User: A tyrosine, the only aromatic residue in the site, sits among acidic side chains on a helix of my target, a DUF1652 domain-containing protein. What does a nanobody need here?

Target: MFLSALELRNIIESSFLPKRCQCTLSPDLSMTVKVYGDHETDRVELVVSGIDAAQLNGCREINELIAELRYDLANAPGGLPGLKRRAH

Starting nanobody: QGQLVESGGGLVQPGGSLRLSCADAGSPFSVLTMAWYRQAPGKERELVARINSRGSTKYADFVKGRFTISRDNAKSTLYLQMNSLKPEDTAMYYCAREMTLDDGDPGYWGQGTRVTVSA

Co-folded model of the target and the binder:
């Protein structure tokens, strides 16, 4: 892996400041990113799981992931004309 | 960025086959876990299958080996091969990233593609 688990988590979590972000990484390098809302400290606005951290082999890959997560957060189904809000 | 477009649905006789496709314009598709869901009229959406970035799959019990999920990371495309179709498979089929918004409820969904298996 290009970065240590701690370094990767720090980069991703800091990318969402001032929003709280919790990035967890399992032993198999499966990553979950939770981004919390501004109004309630325990309300989750976005959860993305099953991210393969082993493929985050450089700054470009990490930046592309962050950009996609920011896009997902900004374009939640309430504001996403081509996507529905509800999923299992 | 991220938009999911399903295609490949249609009308088929029982025992027939269909192959569903989902184009994901978002990046990076290759590191994401992807899934197919379905919703029949009057029923809740249910997971059909999921596939992680490394090709590991998980299927709902009702699939019973009839469907195969796959992905082509070079084309950013998710597939569902549906064989031995039954009338109860009639539903809208949706492609999704494994994502939820606000307390575990919704995630990204495509527009869906209709599958109708006529008796």
């Amino acid at each position: 892996m290009f970065l240590s688990a701690l370094e990767l988590r720090n980069i991703i979590e800091s990318s969402f400041l001032p929003k709280r972000c919790q990035c967890t990484l399992s032993p198999d390098l499966s990553m979950t990113v939770k981004v919390y809302g501004d109004h309630e400290t325990d309300r989750v606005e976005l959860v993305v799981s099953g991210i393969d951290a082993a493929q985050l082999n450089g700054c470009r890959e990490i930046n592309e992931l962050i950009a996609e997560l920011r896009y997902d957060l900004a374009n939640a189904p309430g504001g996403l004309p081509g996507l529905k809000r509800r999923a299992h | 960025q991220g938009q999911l477009v399903e295609s490949g649905g249609g009308l088929v006789q029982p025992g027939g086959s269909l192959r569903l496709s989902c184009a994901d314009a978002g990046s990076p598709f290759s590191v994401l876990t992807m899934a197919w869901y379905r919703q029949a009229p009057g029923k809740e959406r249910e997971l059909v299958a999921r596939i992680n970035s490394r090709g590991s799959t998980k299927y709902a019990d009702f699939v019973k080996g009839r469907f195969t999920i796959s992905r082509d990371n070079a084309k950013s495309t998710l597939y569902l091969q549906m064989n031995s179709l039954k009338p109860e498979d009639t539903a809208m089929y949706y492609c999704a990233r494994e994502m939820t918004l606000d307390d575990g409820d919704p995630g990204y969904w495509g527009q869906g593609t209709r599958v109708t298996v006529s008796a």

Expert: The site spans helices, strands and loops, mixing acidic and hydrophobic residues. Every structure and outcome here is a prediction, not a measurement.

User: What does D103→W do in the binder's CDR3?

Expert: The starting design has no reliable pose, so D103's partners are unknown. Predicted binding is about unchanged. The tryptophan mutant cannot be placed reliably either, and the start remains the incumbent.

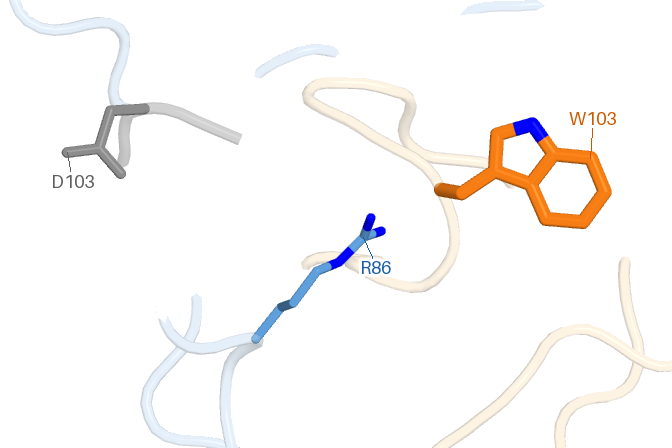
D103→W overlaid near target R86, with the old side chain gray, the new one orange and the target blue. Throughout, dashed lines are the polar contacts of just the one model drawn; only those that persist from model to model count as bonds in the text.

User: And D102→R, next door?

Expert: D102's contacts are equally uncertain. This mutant is a better predicted binder and becomes the incumbent. The complex now takes a definite pose, but R102 has no consistent partner, so its contacts do not explain the gain.

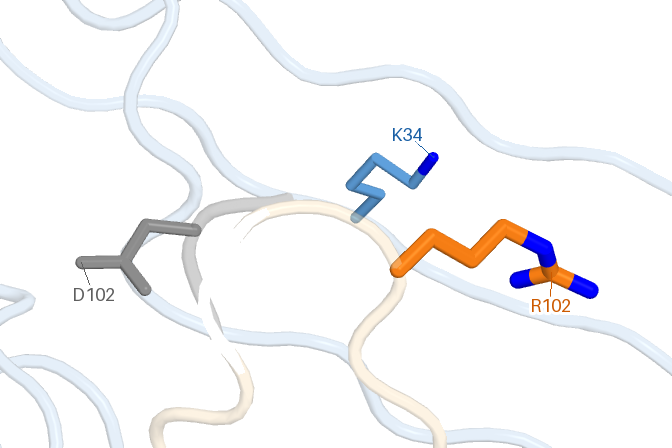
D102→R near target K34, with the old binder laid onto the new pose.

User: What about P106→N?

Expert: This CDR3 proline makes no lasting contact. Predicted stability stays level, and proline is kept. The pose shifts, but asparagine finds no partner either.

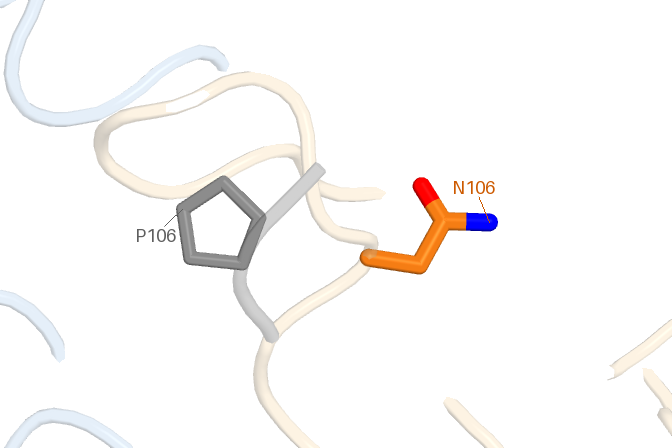
P106→N overlaid, with no target residue close enough to draw.

User: Suppose S53→Y and M99→Y come together?

Expert: S53 in CDR2 hydrogen-bonds to and rests against target D52, while M99 in CDR3 leans on target L46. The pair is predicted to destabilize the complex greatly and is dropped. No dependable pose remains. Either ring may be too bulky, and the serine's bond may be missed.

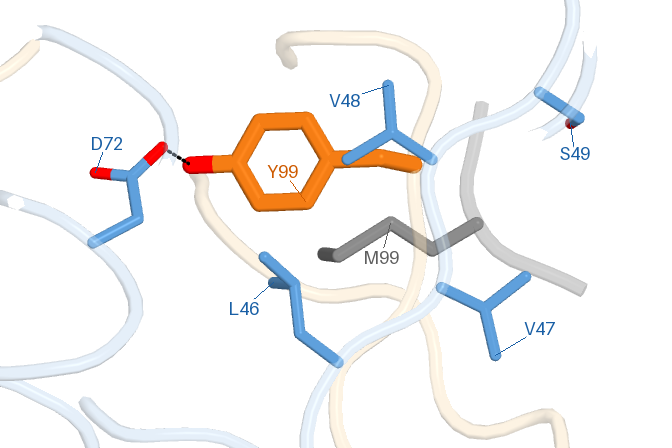
M99→Y beside target L46, V47, V48, S49 and D72.

User: How does V31→T fare in CDR1?

Expert: V31 pairs its backbone with that of target D52 and lies against target Q55. The mutant is a poorer predicted binder, so valine stays. The pose becomes uncertain. Since threonine has nearly valine's shape, its polar hydroxyl is the likely problem.

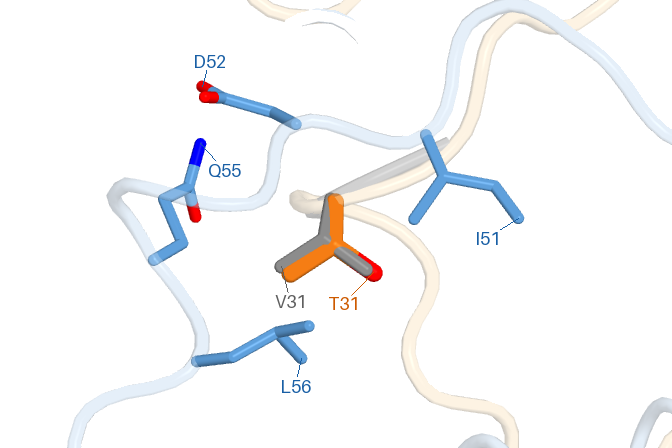
V31→T among target I51, D52, Q55 and L56.

User: And T100→I with Y108→S, both in CDR3?

Expert: T100 grazes target V47, and Y108 rests on target N75. Predicted binding hardly moves, and neither mutation is kept. In a shifted pose, I100 forms a backbone hydrogen bond with target V47 while S108 loses touch, so gain and loss may cancel.

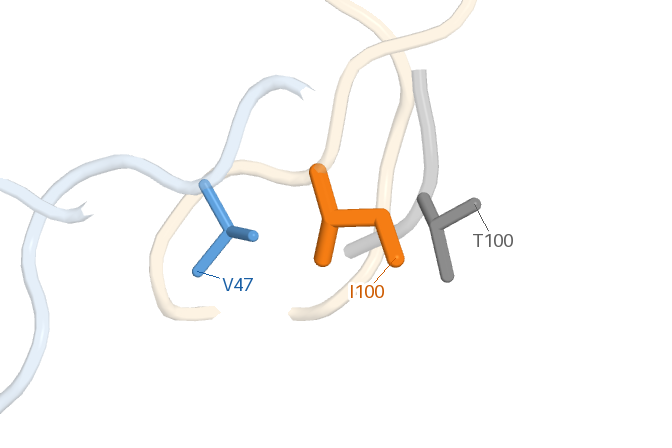
T100→I near target V47, with the old binder laid onto the new pose.

User: What happens with P28→S?

Expert: P28 in CDR1 sits against helical target residues L65 and E68. The mutation is predicted to stabilize the complex and joins the incumbent. S28 still touches target L65, hydrogen-bonds to its backbone, and bonds to target E68 through both side chain and backbone. The pose shifts, and binder L101 meets target L46. Serine offers a hydroxyl and a backbone NH that proline lacks, which probably suits this acidic helix.

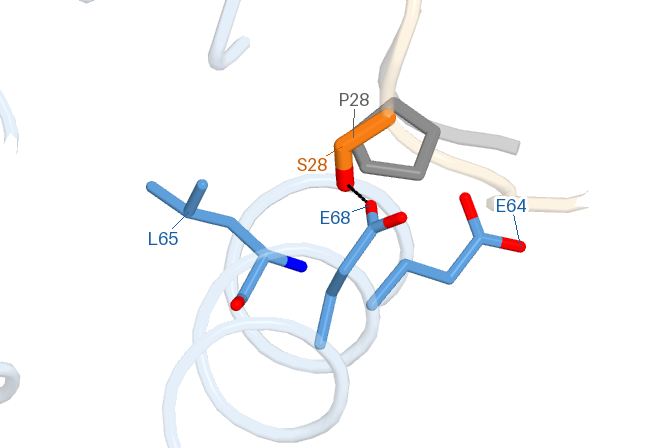
P28→S beside target E64, L65 and E68.

User: What of V31→L with G107→A?

Expert: V31 still contacts target D52 and Q55, and G107 in CDR3 brushes target P77. The mutant is a comparable predicted binder, so the incumbent stands. As the pose shifts, L31 keeps valine's contacts and adds target L56 and L65, binder S30 bonds to target Q55, and A107 has no steady partner. However, binder S27 and S28 lose target E64 and L65 respectively, perhaps offsetting the extra packing.

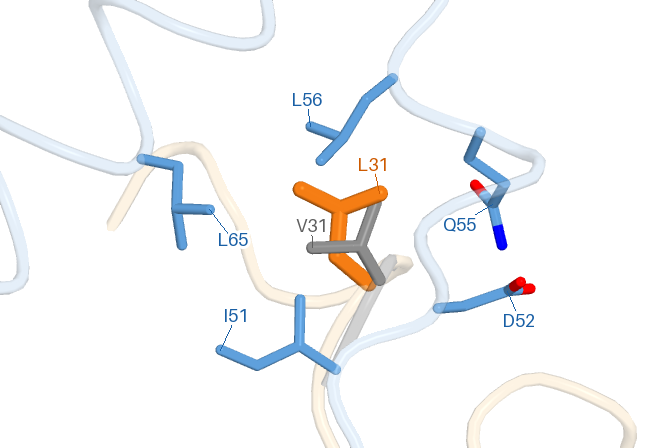
V31→L among target I51, D52, Q55, L56 and L65.

User: How about M99→R with R102→S?

Expert: M99 now lies against target L46, V48 and D72. R102 pairs backbones with target E45, close to the like charge of target R43. Predicted stability is much the same, and the pair is set aside. In an altered pose, R99 rests on target V47, S102 is disengaged, and binder S30, T100 and L101 lose contacts. Relief of charge repulsion might balance those losses.

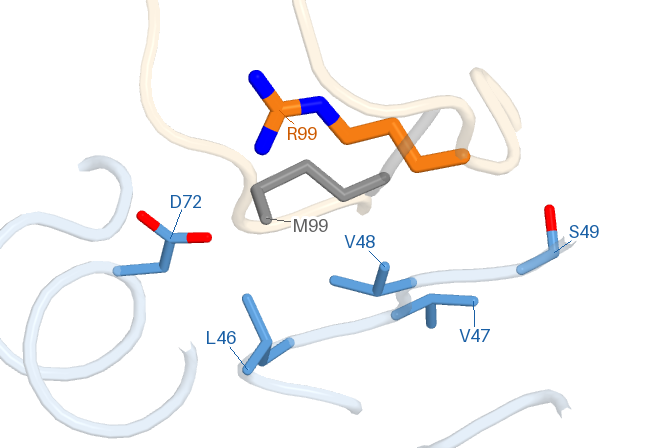
M99→R beside target L46, V47, V48, S49 and D72.

User: And S28→G with L32→I, both in CDR1?

Expert: S28 bonds to target L65 and E68, while L32 skims target V48, G50, I51 and L65. This is a far poorer predicted binder, and it is discarded. It has no trustworthy pose. Glycine removes the hydroxyl and may loosen the loop, and isoleucine's branch near the backbone may fit badly, but the effects cannot be separated.

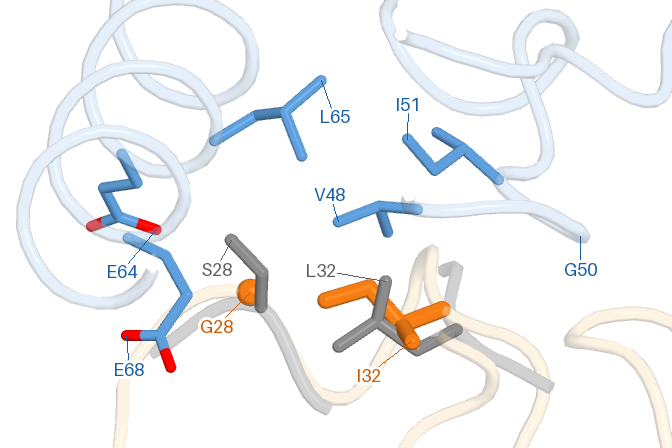
S28→G and L32→I with target V48, G50, I51, E64, L65 and E68.

User: What does R54→E do in CDR2?

Expert: R54 forms a salt bridge with target D52 and bonds to the backbone of target D28. Reversing the charge is predicted to destabilize the complex, so arginine stays. E54 puts an acid beside target D52, and the likely repulsion seems to outweigh a new contact between binder W109 and target L80 in the shifted pose.

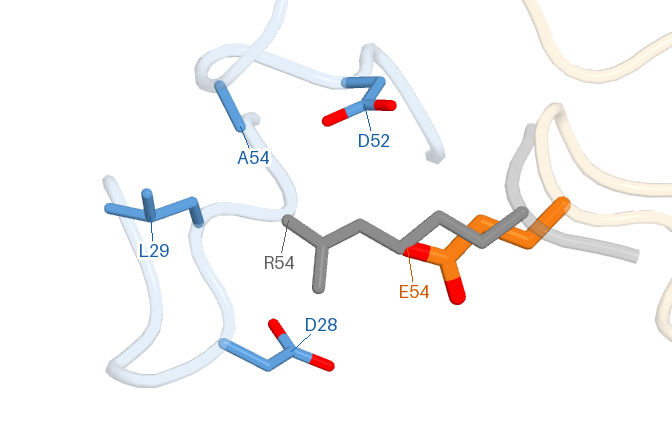
R54→E near target D28, L29, D52 and A54.

User: What about P106→N on this incumbent?

Expert: P106 still lacks a steady partner. Predicted binding is again about level, and proline remains. N106 engages nothing consistently. Binder R54 loses its bond to target D28 while binder R102 leaves the like-charged target R43, possibly an even trade.

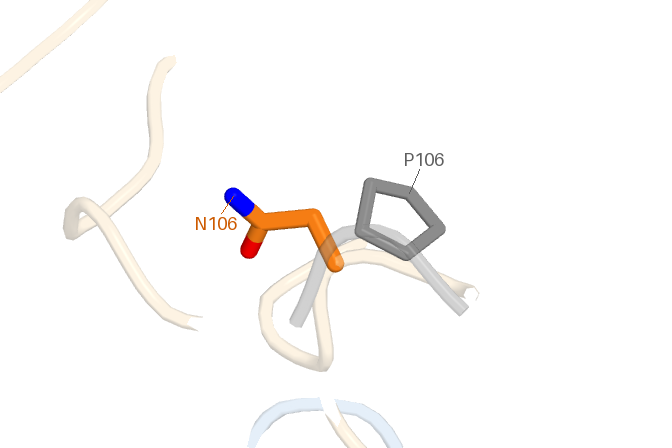
P106→N, with no target residue within drawing distance.

User: And L32→F together with M99→R?

Expert: L32 only skims target V48, G50, I51 and L65, and M99 lies against target L46, V48 and D72. The result is a better predicted binder, and both mutations carry forward. F32 nestles against target V48, I51, L65 and E68, spanning strand and helix, whereas R99 just brushes target V47, V48 and D72. Binder S30 gains a bond to target Q55, and binder S28 loses target L65. Fuller hydrophobic packing by the ring is a plausible reason, though neither mutation is seen alone.

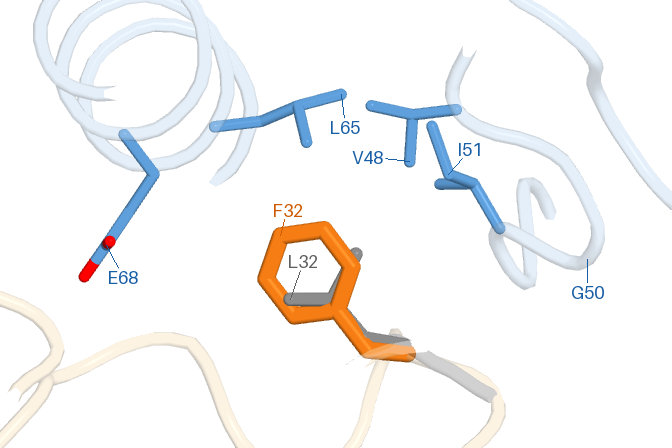
L32→F among target V48, G50, I51, L65 and E68.

User: What if R102→D accompanies P106→N?

Expert: R102 now forms a salt bridge with target E45 but presses against the positive target R43, and P106 remains unengaged. Together the mutations are predicted to stabilize the complex, giving a new incumbent. D102 has no lasting contact, and N106 grazes target V44 and E45. Binder D103 gains a salt bridge with target K34, and binder S28 settles against target E68. CDR3 may sit more comfortably, but neither mutation earns sole credit. Arginine wins at 102 in the starting design, so the preference there appears to depend on context.

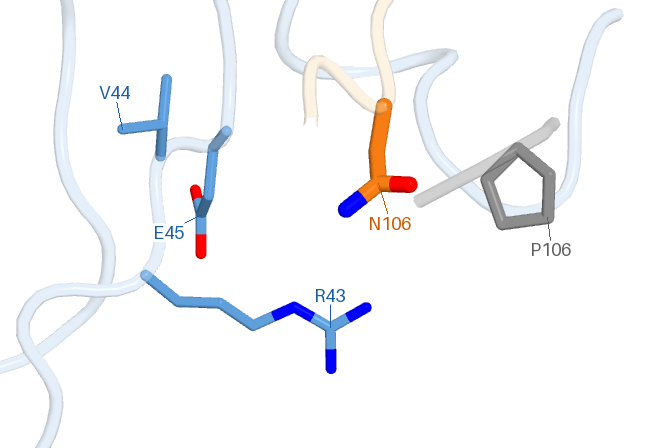
P106→N near target R43, V44 and E45, with the old binder laid onto the new pose.

User: How does V31→E compare?

Expert: V31 retains its backbone bond to target D52 and its packing against target Q55. Glutamate makes a far poorer predicted binder and is rejected. No reliable pose survives, probably because a charge sits badly near hydrophobic residues and the acidic target D52.

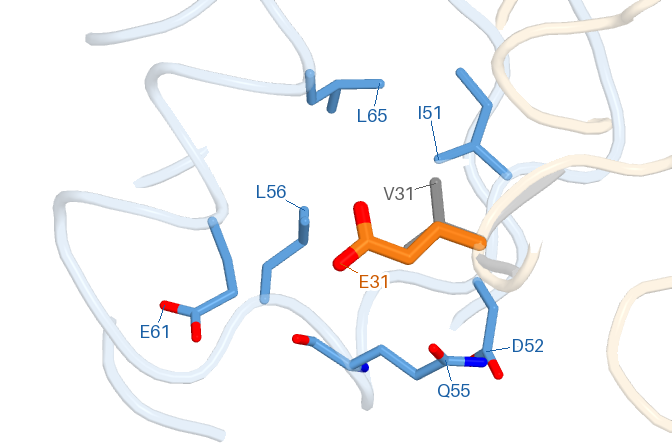
V31→E laid onto the earlier pose, with target I51, D52, Q55, L56, E61 and L65.

User: And S30→K in CDR1?

Expert: S30 hydrogen-bonds to target Q55 through backbone and side chain. Predicted stability is essentially unchanged, so serine stays. K30 only brushes that glutamine, binder V31 stops packing against it, and binder E98 loses a bond to target S49. Binder S28 regains its bond to the backbone of target L65, which may partly compensate.

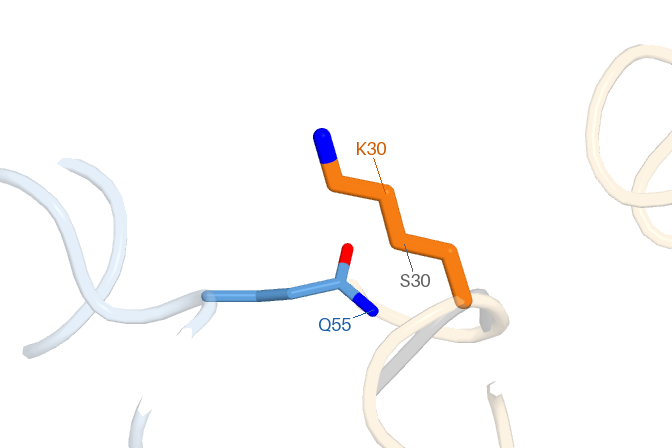
S30→K beside target Q55.

User: Which design comes out best, and what does this target want?

Expert: The best differs from the start by P28→S, L32→F, M99→R and P106→N. It is a far better predicted binder, with a moderately confident interface.

Its sequence: QGQLVESGGGLVQPGGSLRLSCADAGSSFSVFTMAWYRQAPGKERELVARINSRGSTKYADFVKGRFTISRDNAKSTLYLQMNSLKPEDTAMYYCARERTLDDGDNGYWGQGTRVTVSA

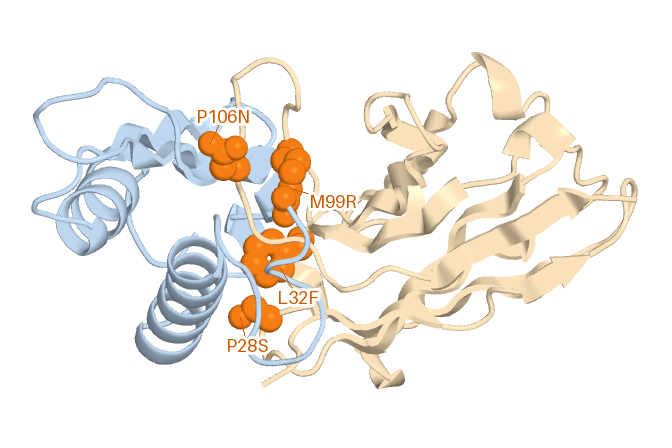
The whole final complex, with the target pale blue, the binder pale orange and side chains that differ from the start as orange spheres.

The predictions favor a binder that grips both strand and helix. Binder V31, T33 and E98 make backbone hydrogen bonds with target D52, G50 and S49 respectively. Along the helix, binder R97 forms salt bridges with target E68 and D72, binder Y108 rests on target D72 and N75, and binder Q1 and Q3 meet the site's tyrosine, Y71.

On the binder, they favor a small hydrogen-bond donor at 28, a nonpolar side chain at 31 and a positive charge at 54, facing target D52. An aromatic ring at 32, serine at 53 and the pairing of D102 with N106 also look favorable, though that evidence comes from double mutants. Positions 30 and 100 appear more tolerant.

They argue against polar or acidic residues at 31, an acid at 54, tyrosines at 53 and 99 together, and glycine at 28 combined with isoleucine at 32.